Designing a minibinder against a PIN domain-containing protein

The target is a PIN domain-containing protein from Candidatus Amesbacteria.

Target sequence: MNLVVDASVVLAVLLGEKENSKVVLTLAKAESLLSPMIIFYEVLNGLKYGVTRKRLIKEEAGEAWEKFRELGIEMIEQEGEAEAIFELACDRNISVYDAAYIVLAKKFKCQLLSLDKRLAELV

Starting binder sequence: RELTPEELEKQKEKFLEEVRKFDEKSGDEDEEQVLMRAITEKFIAKISERQLRILMFYFERVAR

Folding the sequences together gives this model.
Amino acid sequence: MNLVVDASVVLAVLLGEKENSKVVLTLAKAESLLSPMIIFYEVLNGLKYGVTRKRLIKEEAGEAWEKFRELGIEMIEQEGEAEAIFELACDRNISVYDAAYIVLAKKFKCQLLSLDKRLAELV
Amino acid sequence: RELTPEELEKQKEKFLEEVRKFDEKSGDEDEEQVLMRAITEKFIAKISERQLRILMFYFERVAR
């Protein structure tokens, strides 16, 4: 099965928080992982916050980044979907960043896996 | 680089052993560790190297 995944789920894998093990199992069952290109920056930002708040050191963040690159997430360009993303963001009063995930999940007719259940419900 | 089928099977066996050791030490009442017990021989046999990496990366951090 295919899943669209967001940065919250990726960071749960990379930082190893026990309360997220069920989400990680769901992620591991997927044969293909898809995401908008924005996930690149969102993961970097999450790692940066982890370092700034002293939950990990820079070396550990570097290791986590290398592991992110090995998860095999296909980052999808959405140039042709700008109108659909904008309309959804306006209609549901959510950010265009969140709408990008939802539009991608609808396009590929697959689930959005997120720690934010509200976003997954909008698919 | 891709693992050969033999290398992948060895990695799967090693991972199952590490999960069983972790589960034994943690006891029965940790619900998240009970979820790790869903990682059975049958499940692991069916997944790809990429799917296995996801589990290995998470377990590596949880075990620390």

Every structure and every change in binding described here is a computed prediction, not a measurement.

Problem. Binder F57, in helix 4, rests against target K67, E70 and L71. Would the F57Y variant bind more weakly than its parent, the starting design, or more strongly?

Solution. More strongly, the prediction says, and it becomes the parent. Tyrosine keeps target K67 and L71 and hydrogen-bonds to E70, so its hydroxyl probably suits this partly polar patch.

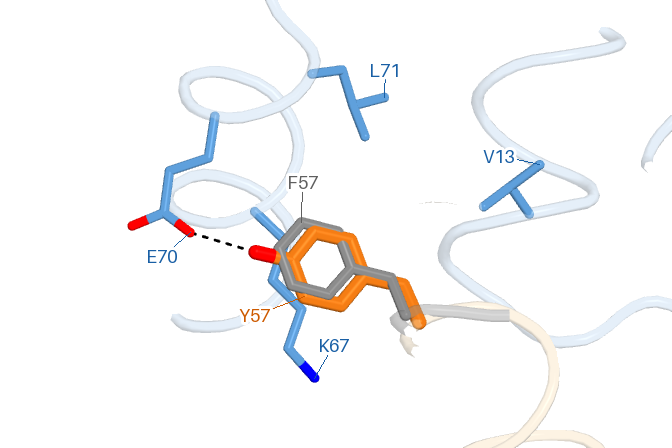
F57Y beside target K67, E70 and L71, with the old side chain gray, the new one orange and target residues blue. Each close-up shows one of several predicted models, with close polar atoms joined by dashes; the discussion ignores those that don't recur across predictions.

Problem. In helix 4, binder Q51 hydrogen-bonds to the backbone of target A28, K29 and A30, and binder R61 touches target L15 and G16. The binder's terminal R64 has no steady partner. Does combining Q51M, R61V and R64Y reduce affinity?

Solution. Yes, predicted affinity falls sharply, and the binder cannot be placed reliably. Methionine cannot donate glutamine's hydrogen bonds, which may contribute.

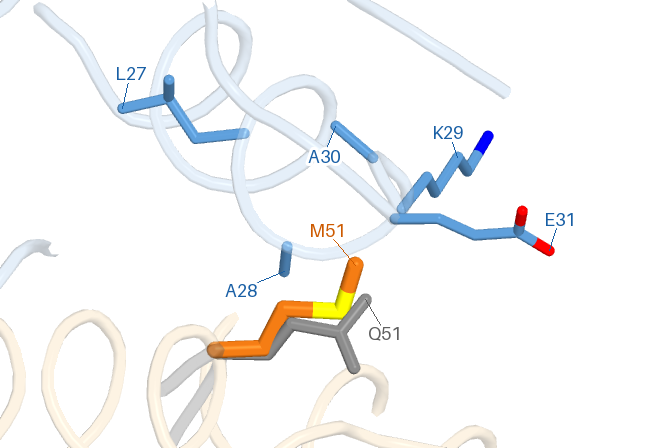
Q51M beside target A28, K29 and A30.

Problem. Binder A38 in helix 2 touches target L25, and binder E60 in helix 4 forms a salt bridge with target K67. Binder K42 (helix 3) and I47 (a loop) make no steady contact. What happens to binding with A38E, K42E, I47F and E60D?

Solution. Predicted binding improves, and all four replacements carry forward. Binder E38 and D60 keep the old contacts, while F47 reaches target A28 and K29. The ring plausibly covers more surface, though its contribution is not isolated.

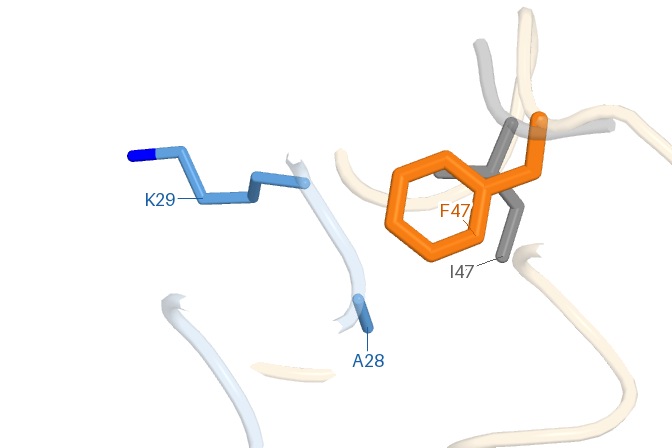
I47F beside target A28 and K29.

Problem. Binder R53 in helix 4 touches target E70 and hydrogen-bonds to its backbone. Binder S26 (a loop) and M36 (helix 2) lack steady partners. Say what S26G, M36A and R53K do to the interaction.

Solution. They tighten the modelled interaction, making this variant the parent. Binder G26 and A36 remain unengaged, and K53 only grazes target K67. Elsewhere, binder E31 gains target K18 and E19 while other contacts vanish, leaving no clear explanation.

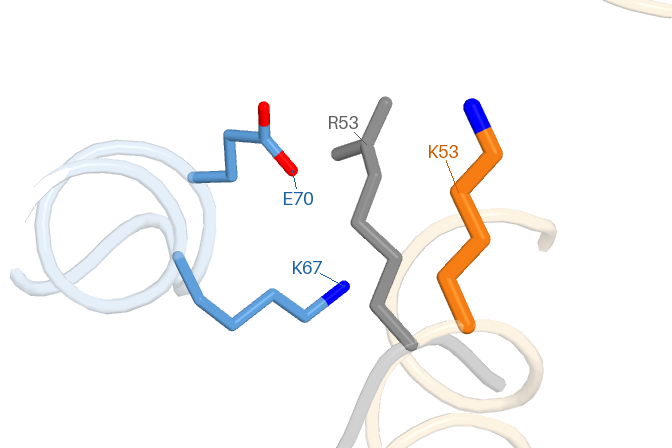
R53K beside target K67 and E70.

Problem. Binder K12, in helix 1, has no lasting contact with the target. Say whether K12L hurts or helps binding.

Solution. It hurts badly in the prediction, which finds no trustworthy complex. Contacts do not explain this; a greasy side chain here might alter the binder's own fold.

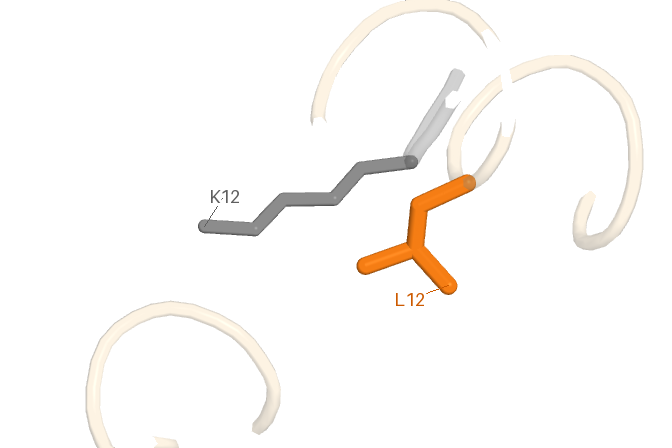
K12L overlaid on the parent's pose, with no target residue close enough to draw.

Problem. Binder F43 in helix 3 lies against target L25 and K29. Binder Y58 in helix 4 nestles among target V13, G16, E17, S21 and V24, hydrogen-bonding to the backbone of E17 and S21. Binder Q51 bonds to the target backbone at K29 and A30, and binder K53 brushes target K67. Would a variant with F43Y, Q51Y, K53E and Y58K bind more weakly than the parent, or more strongly?

Solution. Much more weakly, by prediction, with no dependable pose. Lysine at binder position 58 would put a charge beside the target's valines, one of several possible causes.

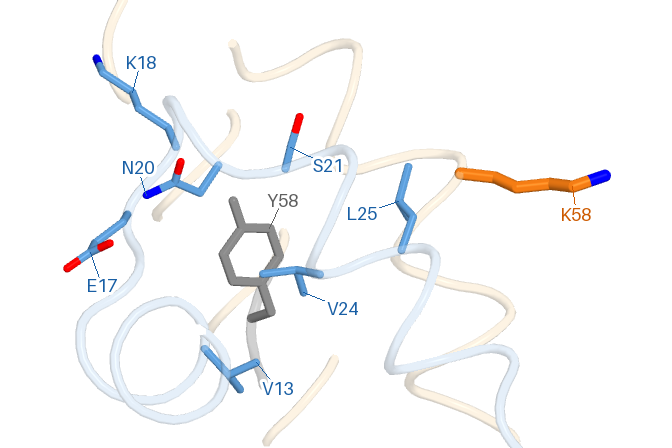
Y58K overlaid on the parent's pose, near target V13, E17, S21 and V24.

Problem. Binder E32 in helix 2 forms a salt bridge with target K18, while binder F43, Q51 and Y58 hold the contacts just described. Does combining E32D, F43M, Q51L and Y58M reduce affinity?

Solution. Yes, computed affinity drops steeply, and the binder's placement is uncertain. Leucine and methionine offer bulk without the old hydrogen bonds, suggesting that hydrophobicity alone is insufficient.

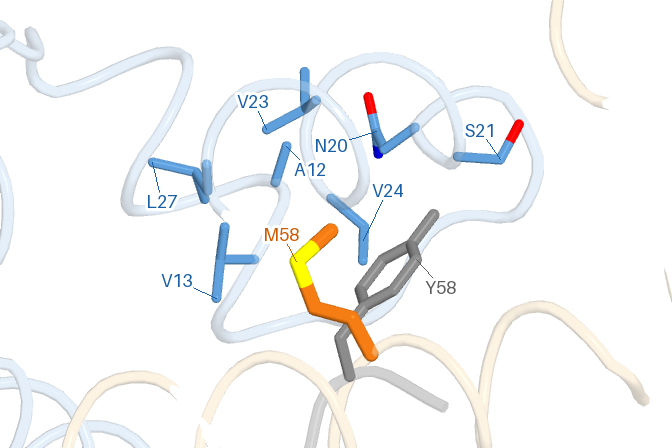
Y58M near target V13, S21 and V24.

Problem. Binder L35, in helix 2, leans on target S21 and L25. What happens to binding when the binder carries L35K?

Solution. Binding is predicted to deteriorate greatly. Lysine holds neither contact, probably because its charged tip is a poor partner for the target's nonpolar L25.

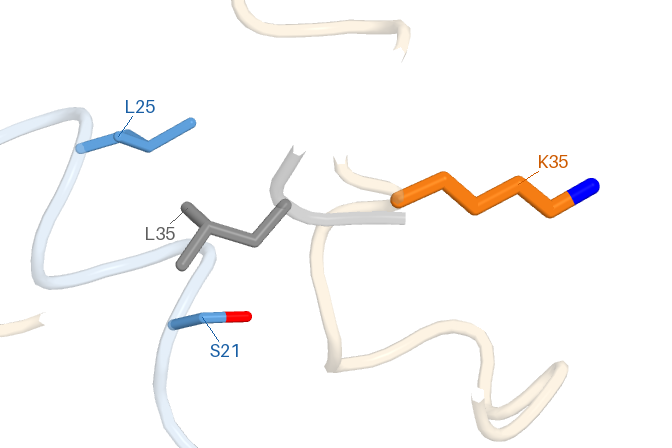
L35K beside target S21 and L25.

Problem. Binder E38 touches target L25, binder Q51 bonds to the backbone of target K29 and A30, and binder K53 skims target K67. Say what E38D, Q51E and K53D do to the interaction.

Solution. They loosen the predicted interaction severely, and no convincing complex emerges. Glutamate resembles glutamine but cannot donate hydrogen bonds to backbone carbonyls, a plausible cause, though either aspartate could also matter.

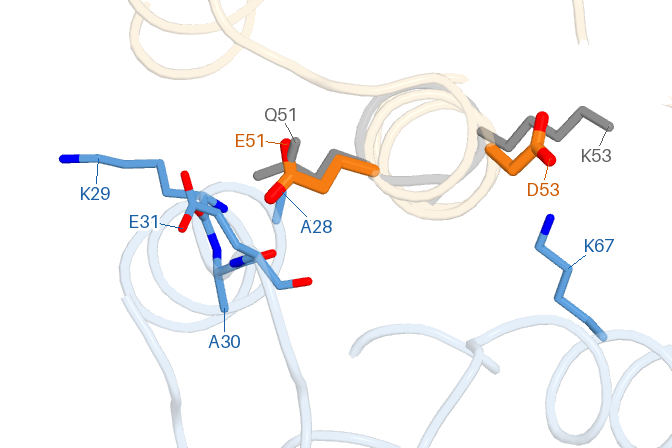
Q51E and K53D overlaid on the parent's pose, near target K29, A30 and K67.

Problem. Binder V62, late in helix 4, sits against target G16 and K18. Would the V62R variant bind more weakly than the parent, or more strongly?

Solution. More weakly, as modelled. Arginine keeps both contacts and hydrogen-bonds to the backbone of target G16, but binder E32 loses its salt bridge to target K18. An extra positive charge beside that lysine may outweigh the new bond.

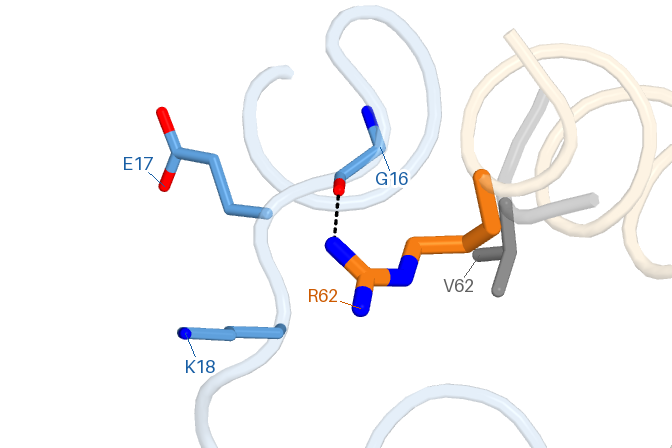
V62R beside target G16, E17 and K18.

Problem. Binder Y58 touches target V13, G16, E17, S21 and V24. Does Y58V reduce affinity?

Solution. Yes, predicted affinity is far lower. Valine retains only target V13 and V24, and the backbone hydrogen bonds disappear. The site appears to reward tyrosine's reach and hydroxyl together.

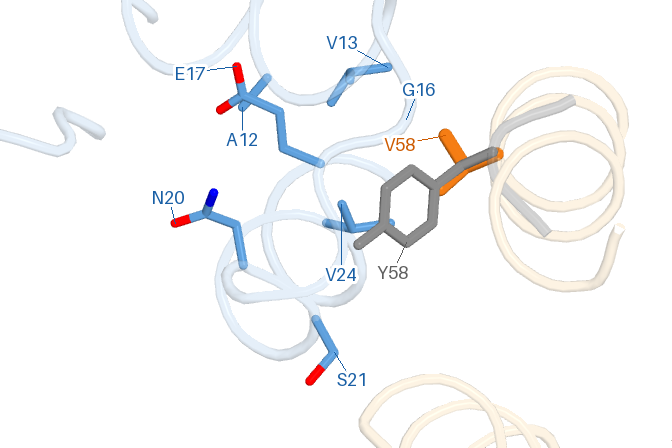
Y58V among target V13, G16, E17, S21 and V24.

Problem. Binder F43 covers target L25 and K29, whereas binder D28 (a loop) and E41 (helix 3) have no steady partners. What happens to binding with D28T, E41K and F43R?

Solution. Modelled binding deteriorates. Binder T28 and K41 stay unengaged, while R43 gives up the ring's contacts and sits near the positive target K29. Repulsion and lost packing probably contribute.

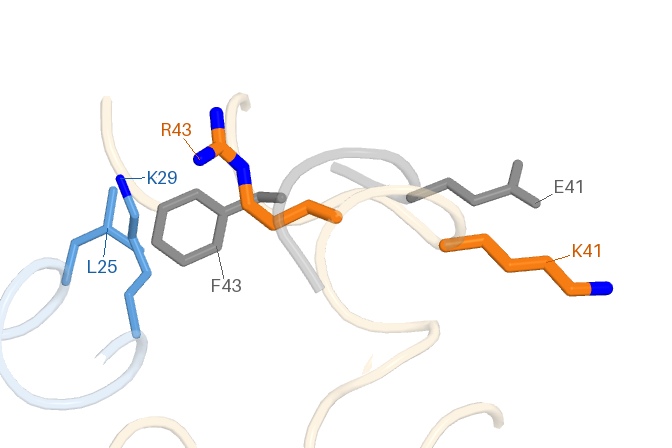
F43R and E41K, with target L25 and K29.

Problem. Binder E31 in helix 2 touches target K18 and the like-charged E19. Binder Y58 occupies its site by target V13, binder R61 meets target L15, and binder V62 meets target G16 and K18. Say what E31H, Y58W, R61L and V62Y do to the interaction.

Solution. They loosen it greatly in the prediction. Binder H31 keeps both neighbours and bonds to the backbone of target K18. Tryptophan still bonds to target E17 but loses V13, G16 and the bond to S21. Binder L61 disengages, and Y62 only brushes target K67. The larger rings may unseat helix 4.

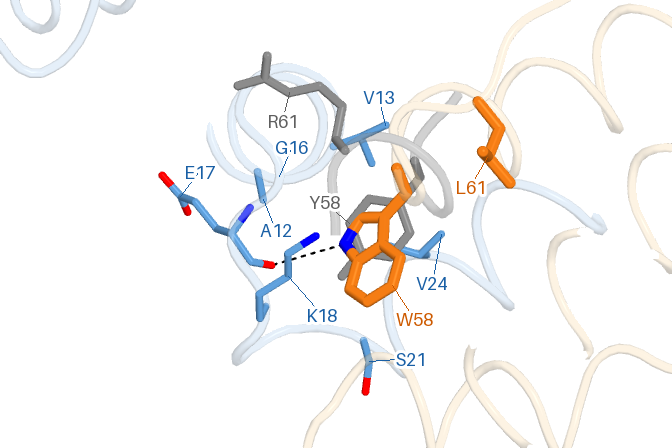
Y58W and R61L, with target V13, E17, K18, S21 and V24.

Problem. Binder E32 pairs with target K18, binder E38 touches target L25, and binder F47 covers target A28 and K29. Binder I44 in helix 3 has no steady partner. Say whether E32A, E38A, I44V and F47W together hurt or help binding.

Solution. They are predicted to hurt a great deal. Binder A32 touches target K18 without a salt bridge, binder A38 and V44 make no steady contact, and W47 keeps only target A28. Several losses probably add up.

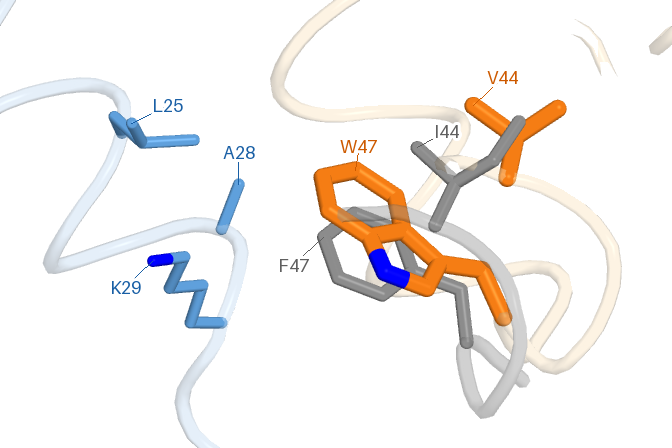
F47W and I44V, with target L25, A28 and K29.

Problem. Binder E42, in helix 3, makes no persistent target contact. Would the E42R variant bind more weakly than the parent, or more strongly?

Solution. Far more weakly, the prediction suggests, with no reliable docking. Contacts offer no explanation, and charge alone is doubtful, since the starting design docks with lysine here.

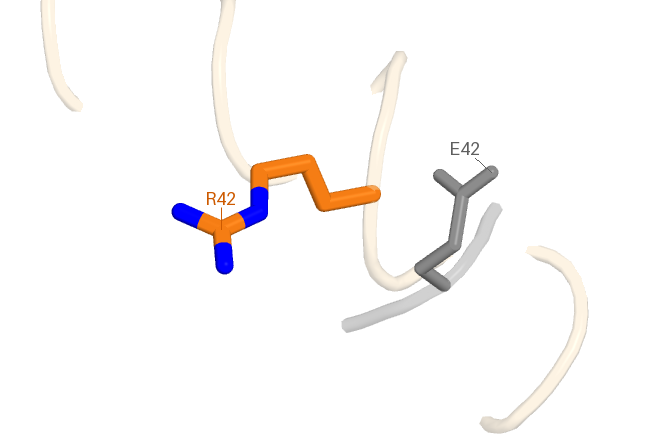
E42R, with no target residue near enough to draw.

Problem. Binder L35 touches target S21 and L25. Binder Y57 now lies against target V13, L14 and K67, bonding to the L14 backbone. Binder E42 and the loop residue K46 lack steady partners. Does combining L35Y, E42K, K46G and Y57F reduce affinity?

Solution. Yes, expected affinity falls. Binder Y35 keeps leucine's contacts, and K42 and G46 remain unengaged. Binder F57 loses target V13 and the hydrogen bond, which fits the earlier gain from tyrosine, although the other replacements may share the blame.

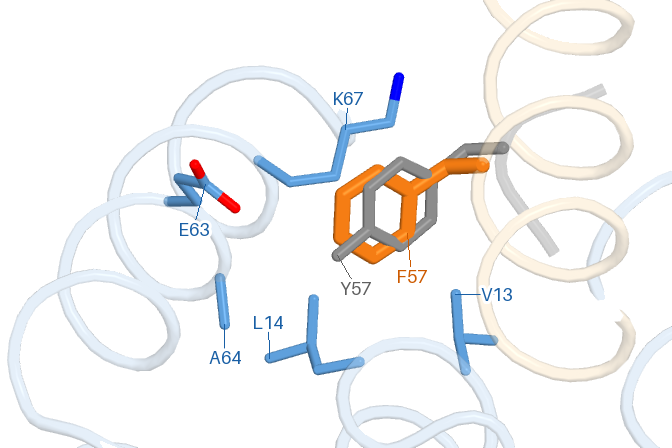
Y57F beside target V13, L14 and K67.

Problem. Along helix 4, binder Q51 bonds to target K29 and A30, binder I54 touches target L27 and L71, binder Y57 bonds to target L14, and binder R61 meets target L15. What happens to binding with Q51P, I54L, Y57W and R61H?

Solution. Computed binding deteriorates sharply. All four still touch the target: proline at A28, leucine at V24, L27 and L71, tryptophan at V13, L14 and K67, and histidine at G16. The hydrogen bonds from binder positions 51 and 57 are gone, however, and packing apparently cannot compensate.

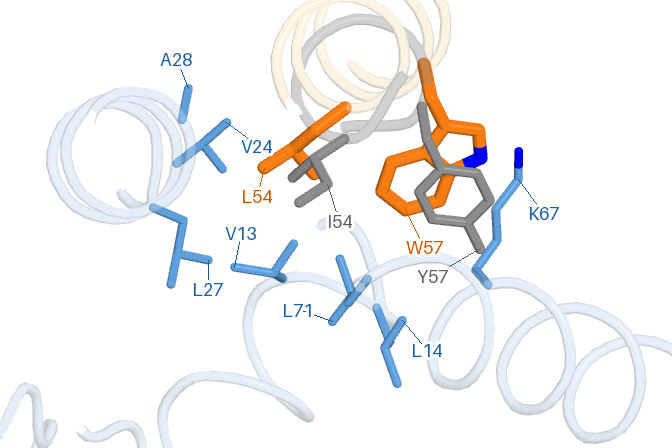
I54L and Y57W, with target V13, L14, V24, L27, K67 and L71.

Problem. Binder D28 has no steady partner, binder Y58 bonds to target E17 and S21, and binder V62 touches target G16 and K18. Say what D28E, Y58T and V62Q do to the interaction.

Solution. They loosen the modelled interaction drastically. Binder E28 and Q62 hold no steady contact, and T58 reaches only target V24. Threonine has a hydroxyl but is probably too short to place it as tyrosine does.

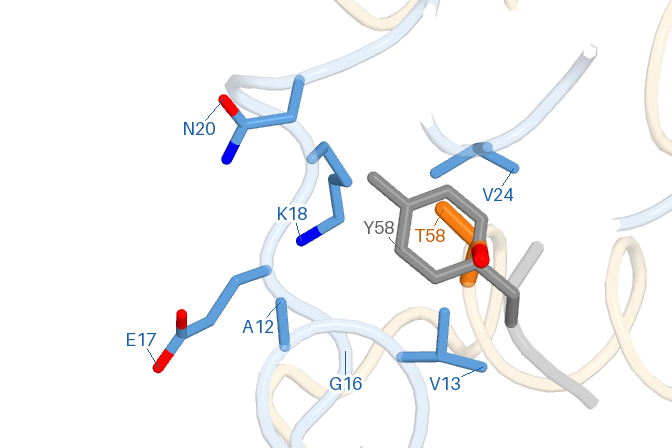
Y58T near target V13, E17 and V24.

Problem. Binder E32 pairs with target K18, binder R50 in helix 4 touches target L71, and binder Y58 lies against target V13 and V24. Say whether E32V, R50Y and Y58R together hurt or help binding.

Solution. They hurt predicted binding severely, leaving the pose unresolved. Removing a salt bridge while putting a charge in tyrosine's site may be responsible.

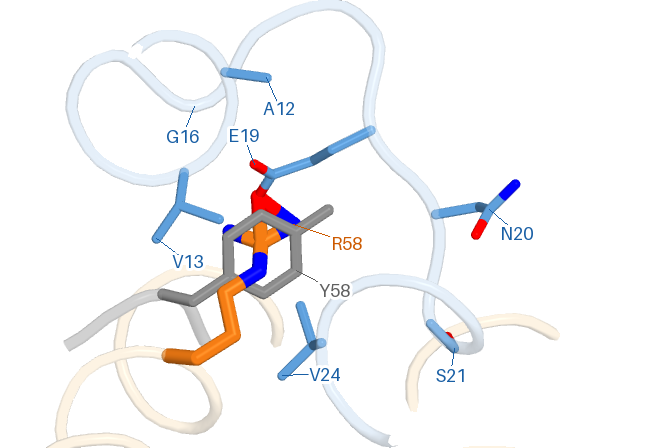
Y58R near target V13, G16, S21 and V24.

The best design overall is the fourth variant, which carries S26G, M36A, A38E, K42E, I47F, R53K, F57Y and E60D. It is predicted to bind far better than the starting design, with a confidently modelled interface.

Final binder sequence: RELTPEELEKQKEKFLEEVRKFDEKGGDEDEEQVLAREITEEFIAKFSERQLKILMYYFDRVAR

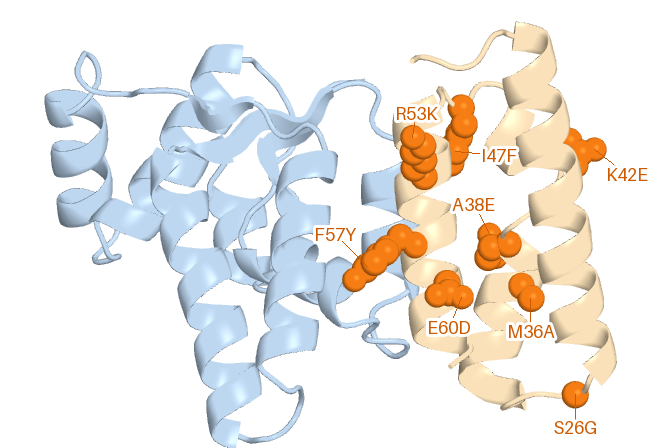
The final complex, with the target pale blue, the binder pale orange and side chains that differ from the start as orange spheres.

What, then, does this target want? The predictions favor a binder whose helix 4 combines nonpolar packing with hydrogen bonds to the target's backbone. Single replacements support tyrosine at binder positions 57 and 58, valine over arginine at 62, and leucine over lysine at 35 in helix 2. Grouped replacements suggest, less firmly, glutamine at 51 for the backbone of target K29 and A30, phenylalanines at binder 43 and 47 over target L25, A28 and K29, and glutamate at binder 32 opposite target K18. Binder I54 adds nonpolar contact with target L27 and L71.

The predictions disfavor shortening binder Y58, and every variant that otherwise replaces it, or replaces binder Q51, also fares far worse. They argue against new positive charges beside target K18 or K29. They also penalize K12L and E42R, so a binder position without steady target contact is not necessarily free to change.